# Fitting a helical minibinder to a DUF4240 domain

The target, a DUF4240 domain-containing protein from Pseudonocardiaceae, presents helices and loops where aromatic and aliphatic side chains lie among charged ones. A binder must cover the greasy parts without stranding polar groups that would otherwise be in water.

Target sequence: MPVESLDWLRADPERWAHVDYVRGVDDDGVPGDVNRSTRELVLGMLARDHLPDDAELVRYLLRQEIAAHEASWGYGDSLGAAALLLVDCGAVEDVWLVWQAKNANVDTFIGIDRELLFGAGVAETLEFVRASDHRDRDELLEYVNDGVPTEEDIRALLGWLREYHRF

The 75-residue starting design: MDKNSPEYKKALGDYYKELLKEGLEKLIEKPDDPEEKKEILRDLKKIMHDINKEFGAGEGEKKIREALKELKEKL

Predicted complex (target, then binder):
């Protein structure tokens, strides 16, 4: 059943299963990511036309991309687009999903810049993380301790990423 | 050897680069256990942190990128 529109997905969260990471066996017996092309399509539509209420759909998509990247090597454009979309939604608590995406494999760790962790604001993100009881709290704080980006650094990165992902 | 000397700094940087390559080679061997994969990545991040303390912010990320590029070119 093809995904024809964002409104179709927005109308019913049960329909989000169409974008699930599914390790399936194709007709040739080769394991793969069954719904990768569908997620790419939906992320492309969201890059053009996301709404504030899309945050839960974006979180869902990012979780599927994380699962795919935990099972593989590489840093795909779809993971980057999903992370950027989530940062554009602006919720500071989503720093943990971005952190999880960054840690999915070594390529994503290198490829997702530290500035993206601060998309909701530097001070706001640090205050949130410091107050958090998340298991990765100390690891994230140690990681950023030697290089907290400026607000200008974040704006520059986000601008470049929006151009790259054709926002 | 003087710890502030260019020779010592170069030797220390080379040592860290070899540690990164060792960890990256473990990941390239594709460990089956997800927890082992997480441990290796955690060790790489600790090495990266140490490089940043010694050589400046961002330098550890650069060395990981360089080491990974070199290892992938040999595949």
């Amino acid at each position: 059943m093809p995904v024809e529109s964002l409104d179709w997905l927005r109308a019913d969260p049960e329909r989000w299963a169409h974008v699930d990471y599914v390790r399936g066996v194709d007709d040739d017996g080769v394991p793969g990511d069954v719904n990768r092309s569908t997620r790419e399509l939906v992320l492309g539509m969201l890059a053009r036309d996301h709404l504030p209420d899309d945050a839960e759909l974006v979180r869902y998509l990012l979780r599927q991309e994380i699962a795919a990247h935990e099972a593989s090597w590489g840093y795909g454009d779809s993971l980057g687009a999903a992370a950027l979309l989530l940062v554009d939604c602006g919720a500071v608590e989503d720093v943990w999903l971005v952190w999880q995406a960054k840690n999915a494999n070594v390529d994503t760790f290198i490829g997702i810049d530290r500035e993206l962790l601060f998309g909701a604001g530097v001070a706001e993100t640090l205050e949130f993380v410091r107050a958090s009881d998340h298991r990765d709290r100390d690891e994230l704080l140690e990681y950023v301790n030697d290089g907290v980006p400026t607000e200008e650094d974040i704006r520059a990165l986000l601008g470049w990423l929006r151009e790259y992902h054709r926002f | 050897m003087d710890k502030n000397s260019p020779e010592y700094k170069k030797a220390l940087g080379d040592y860290y680069k070899e540690l990164l390559k060792e960890g990256l080679e473990k990941l390239i061997e594709k460990p089956d256990d997800p927890e082992e994969k997480k441990e290796i990545l955690r060790d790489l991040k600790k090495i990266m942190h140490d490089i940043n303390k010694e050589f400046g912010a961002g330098e550890g990320e650069k060395k990981i990128r360089e080491a990974l590029k070199e290892l992938k070119e040999k595949l």

Every structure and outcome here was computed, and none was measured. The starting design had no reliable pose on the target and served as the first working design.

## 1. N52K and I64V

With N52K in helix 2 and I64V in helix 3, the binder was predicted to underperform the working design. Neither version docked convincingly, so no contact explained the loss.

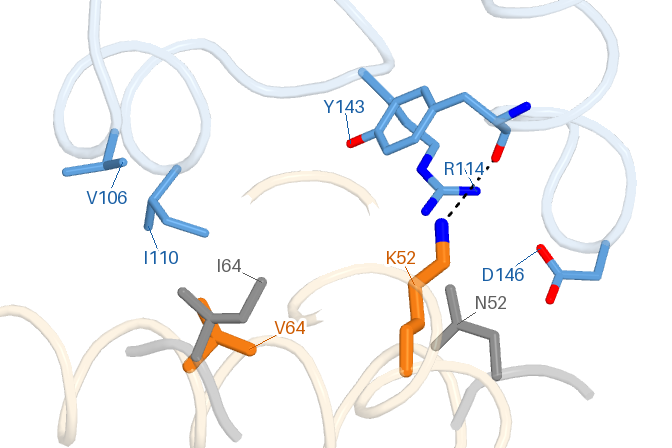
N52K and I64V with target Val106, Ile110, Arg114, Tyr143 and Asp146; in close-ups, old side chains are gray, new ones orange and target residues blue. In every panel, a dashed line is a polar contact in that particular model; the discussion ignores those that don't recur across predictions.

## 2. H49D

H49D was likely a setback. It put a negative charge on helix 2, but without a settled pose the cause remained unclear.

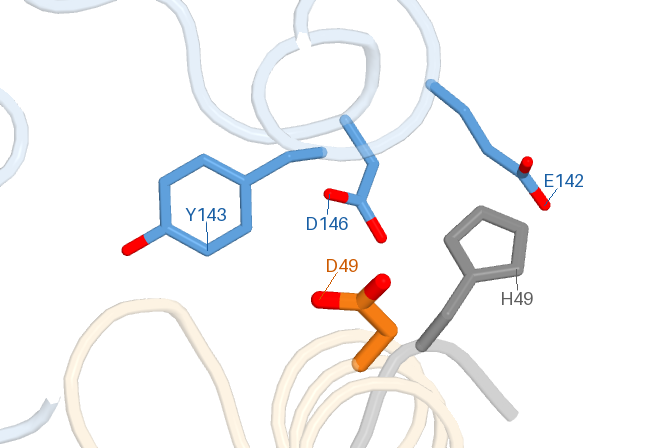
H49D with target Glu142, Tyr143 and Asp146.

## 3. K37D

Modeled next was K37D, which appeared to leave binding unaffected. This charge reversal in helix 2 still gave no dependable pose.

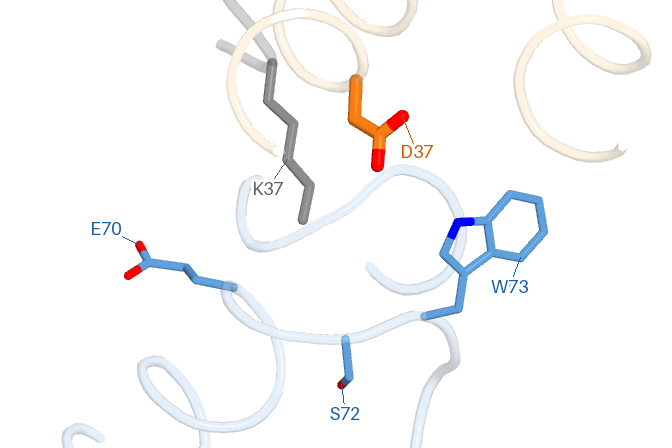
K37D with target Glu70, Ser72 and Trp73.

## 4. L41N and G58Y

Given L41N and G58Y, the model expected greatly improved binding. A credible pose emerged, and this became the working design.

In helix 2, Asn41 hydrogen-bonded to the backbone of target Glu70 and Ser72, which a leucine side chain cannot do, and rested against target Asn105. In helix 3, Tyr58 lay against target Arg114, Asp146 and Gly147, its backbone hydrogen-bonding to Asp146. Satisfying exposed backbone and adding an aromatic surface could both have helped; neither swap was tested alone.

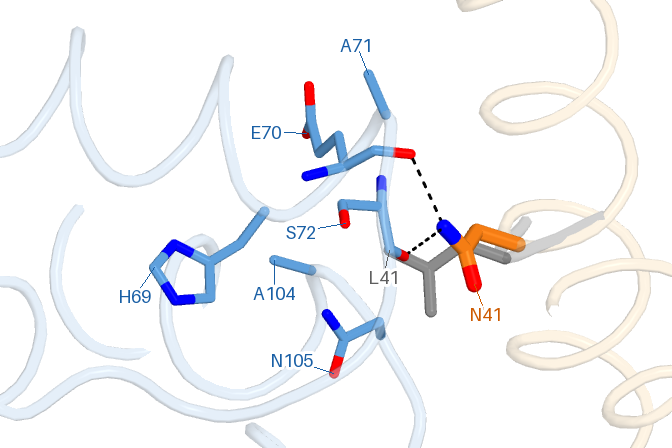
L41N, with the old binder laid onto the new pose, beside target His69, Glu70, Ala71, Ser72, Ala104 and Asn105.

## 5. P34D and N52H

Against the working design, P34D with N52H likely tied on binding. In helix 2, Pro34 had leaned on target Arg23; Asp34 added a salt bridge to it and a hydrogen bond to target Tyr21. His52 packed against target Phe109 and Tyr143, which Asn52 had only grazed. However, binder Glu61 lost its salt bridge to target Lys102, so gains and losses may have canceled.

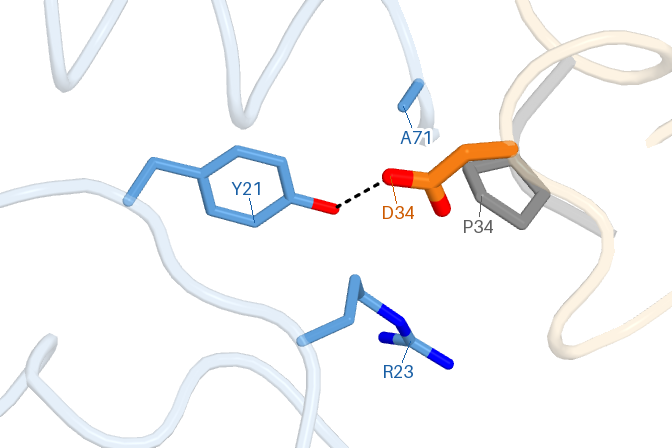
P34D with target Tyr21, Arg23 and Ala71.

## 6. N52V

With N52V alone, the binder was predicted to outbind the working design, and the swap was kept. Valine settled against target Phe109 and Tyr143. Histidine had reached both rings too, but a compact nonpolar group probably suited them better, having no polar atoms to pull out of water. Nearby, binder Lys45 gained a salt bridge to target Glu139, while binder His49 traded a hydrogen bond to that glutamate for contact with target Trp99.

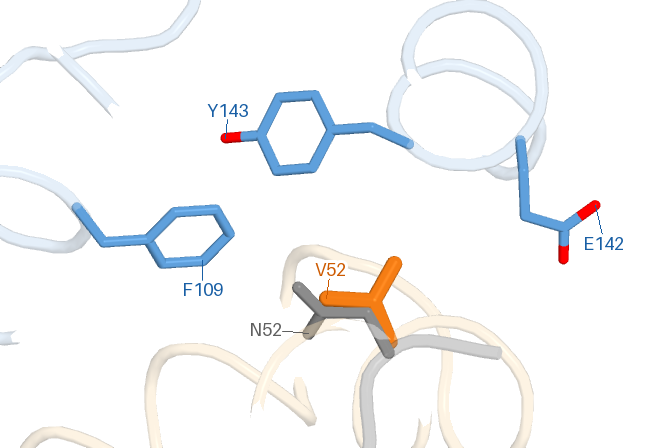
N52V with target Phe109, Glu142 and Tyr143.

## 7. K38I and K72R

K38I with K72R was likely a wash. In helix 2, Ile38 kept lysine's contact with target Ala71 but lost Glu70. In helix 3, previously unengaged position 72 gained a salt bridge to target Asp107, while binder Asp32 lost one to target Arg23.

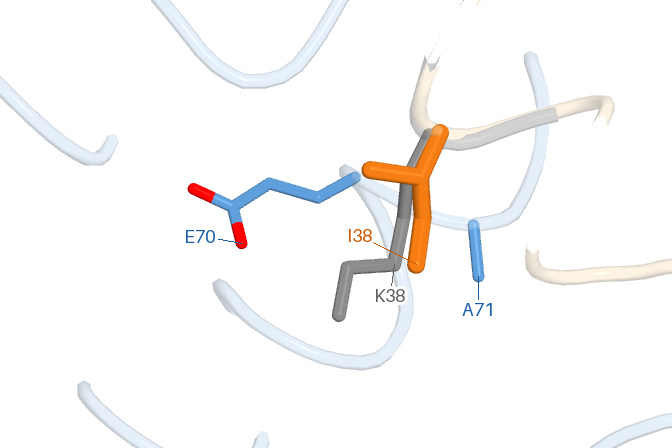
K38I with target Glu70 and Ala71.

## 8. K46V and A57G

The modeled pair K46V and A57G appeared to leave binding unchanged. Position 46, in helix 2, made no lasting contact either way. In helix 3, Gly57 gave up alanine's contact with target Tyr143 but kept the backbone hydrogen bond to target Asp146, which needs no side chain.

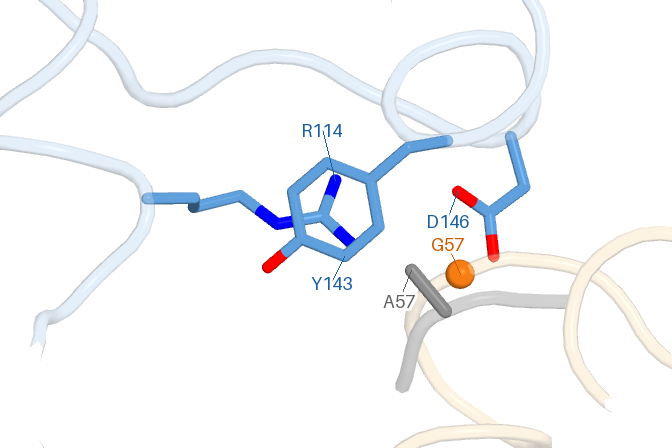
A57G with target Arg114, Tyr143 and Asp146.

## 9. E61R

Given E61R, the model expected sharply diminished binding. From helix 3, Glu61 had formed a salt bridge with target Lys102, hydrogen-bonded to Tyr143 and packed against Phe109 and Tyr143. Arginine abandoned all of this for target Asp113 and the backbone of Ile110, and binder Tyr58 lost its packing against target Arg114 and Asp146. A longer, positive side chain was probably unwelcome beside Lys102, and its new salt bridge did not compensate.

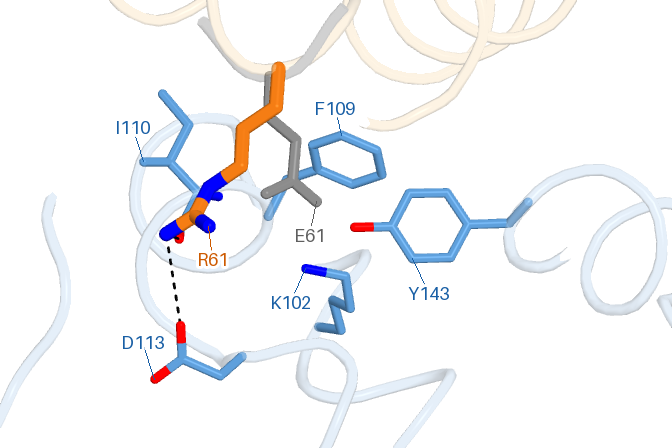
E61R with target Lys102, Phe109, Ile110, Asp113 and Tyr143.

## 10. E35D and A57G

Against the working design, E35D with A57G likely tied. Binder Glu35, in helix 2, had been free of the target; Asp35 paired with target Arg23 as binder Asp32 let go, exchanging one salt bridge for another. Gly57 again kept only its backbone hydrogen bond.

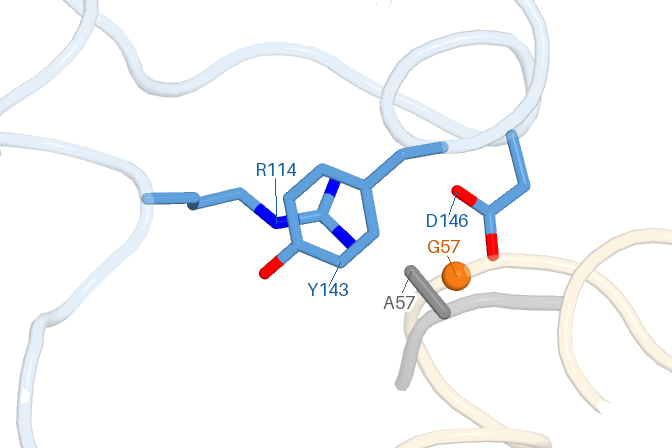
A57G with target Arg114, Tyr143 and Asp146.

## 11. E35D

With only E35D in place, the binder was predicted to match the working design. Asp35 now just brushed target Arg23, yet binder Asp32 still lost its salt bridge, suggesting that this pairing was worth little.

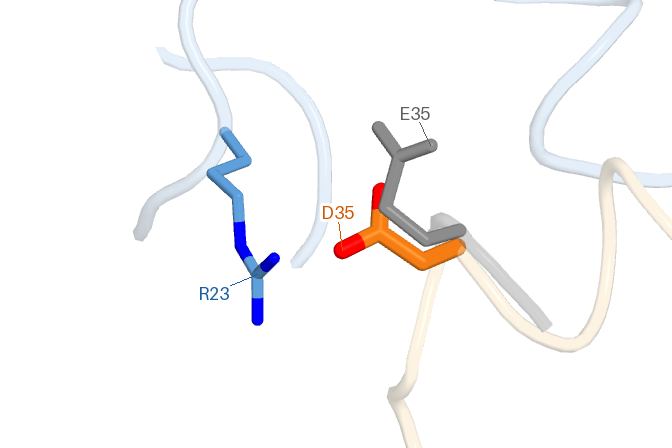
E35D with target Arg23.

## 12. A57G

A57G alone was likely neutral. The backbone bond to target Asp146 survived the loss of the methyl group against Tyr143. Binder Lys45 and His49 shed some contacts while Tyr58 and Glu61 gained others, with no net predicted effect.

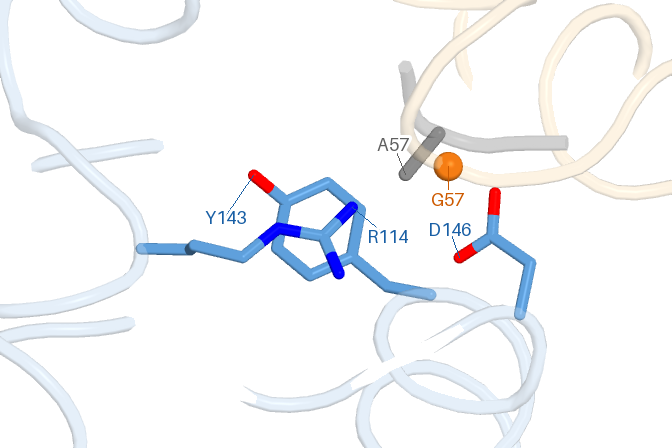
A57G with target Arg114, Tyr143 and Asp146.

## 13. E61Q

When E61Q was modeled, binding appeared unaffected. Glutamine replaced the salt bridge to target Lys102 with a hydrogen bond, kept the bond to Tyr143, and packed against Phe109, Ile110 and Tyr143. Set beside the arginine result, this suggested that shape and hydrogen bonding mattered here more than negative charge.

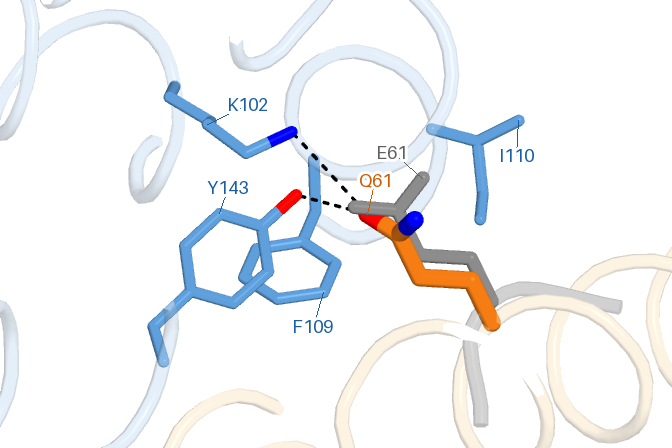
E61Q with target Lys102, Phe109, Ile110 and Tyr143.

## 14. K72R

Given K72R alone, the model expected unaltered binding. Like lysine, arginine found no steady partner, so its earlier salt bridge to target Asp107 looked incidental.

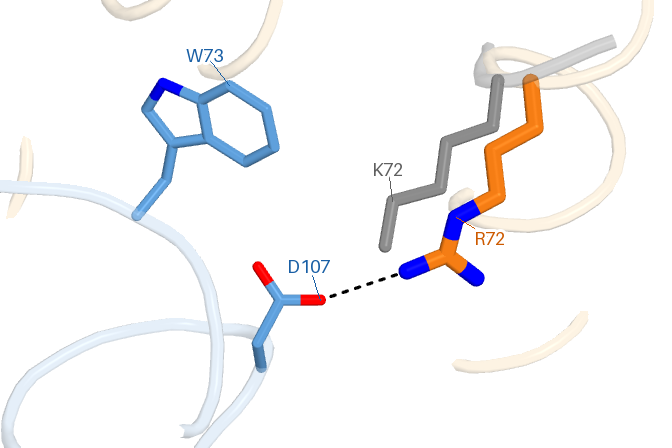
K72R with target Trp73 and Asp107.

## 15. K38I

Against the working design, K38I likely tied on binding. Isoleucine again touched target Ala71 but not Glu70, so lysine's reach and charge seemed dispensable.

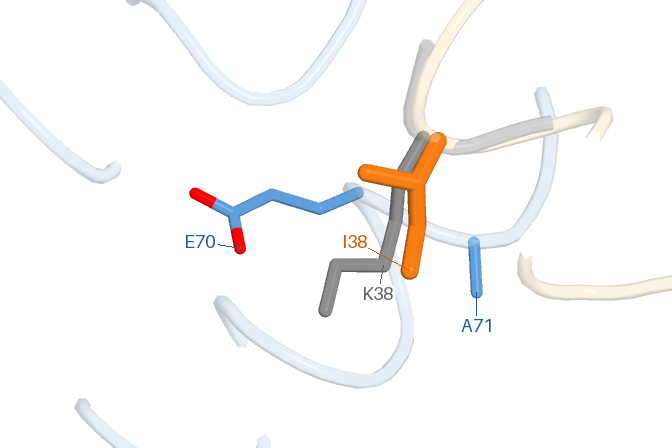
K38I with target Glu70 and Ala71.

## 16. I28V

With I28V in helix 1, the binder was predicted to equal the working design. Valine, one carbon smaller, still met target Trp73. Binder Tyr58 lost its packing against target Arg114 and Asp146 at no evident cost, so that loss alone probably did not explain the E61R result.

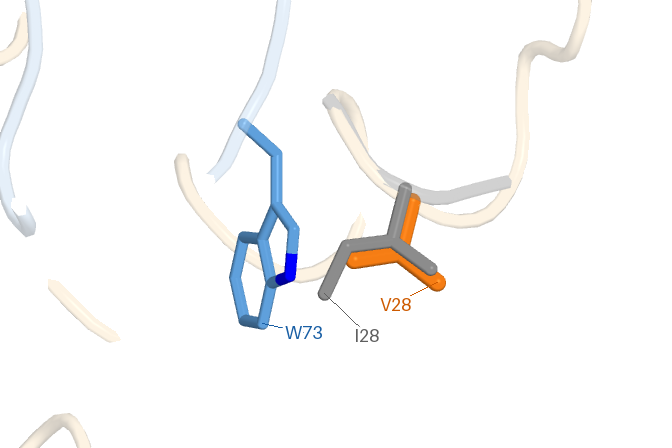
I28V with target Trp73.

## 17. D32S and I64Q

D32S with I64Q was likely a large setback. Ser32, in the loop after helix 1, lost aspartate's salt bridge to target Arg23. Gln64 touched target Phe109 and Ile110 as isoleucine had, while binder Glu61 slipped off Phe109. Because the Arg23 bridge had been lost harmlessly before, I64Q was the likelier cause, pressing a polar amide against nonpolar side chains, though no variant isolated it.

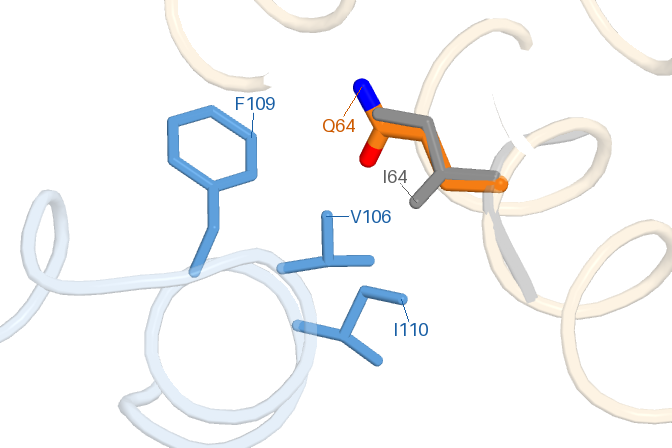
I64Q with target Val106, Phe109 and Ile110.

## 18. I28A and D32Y

Modeled together, I28A and D32Y appeared to leave binding unchanged. Ala28 no longer reached target Trp73. Tyr32 replaced the salt bridge with packing against target Arg23 and hydrogen-bonded to the backbone of Ala71. Either these changes offset each other or neither mattered much.

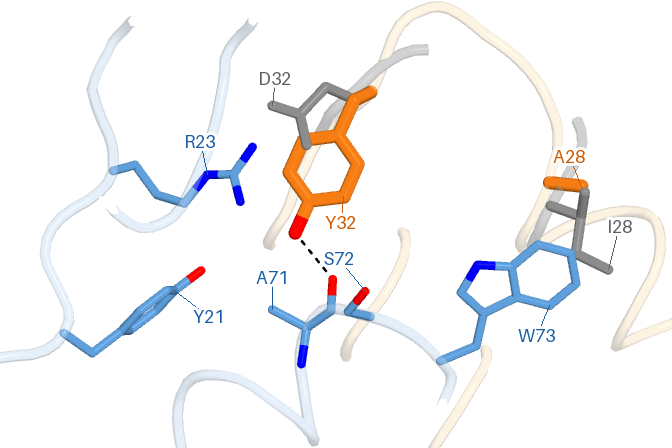
D32Y and I28A with target Tyr21, Arg23, Ala71, Ser72 and Trp73.

## What this target wants from a binder

The best design was variant 6, carrying L41N, G58Y and N52V. It had a confidently modeled interface and was predicted to bind far better than the start.

Final sequence: MDKNSPEYKKALGDYYKELLKEGLEKLIEKPDDPEEKKEINRDLKKIMHDIVKEFGAYEGEKKIREALKELKEKL

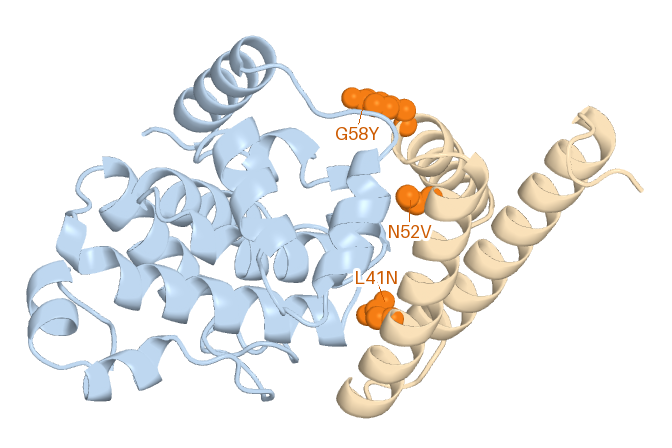
The final complex, with the target pale blue, the binder pale orange and side chains that differ from the start as orange spheres.

The predictions favored nonpolar cover for target Val106, Phe109, Ile110 and Tyr143. Binder Val52 and Ile64 supplied it, along with Leu24, Leu44, Met48 and Leu68, which were never varied. They also favored binder Asn41, bonding to the target backbone at Glu70 and Ser72, together with Tyr58 near target Asp146, although credit between the two remained undivided. At binder position 61, either glutamate or glutamine could link target Lys102 and Tyr143.

The predictions argued against arginine at binder position 61 and, less certainly, a polar side chain at 64. Binder positions 28, 35, 38, 46, 57 and 72 tolerated the swaps tried, and new salt bridges to target Arg23 or Asp107 came with no predicted gain.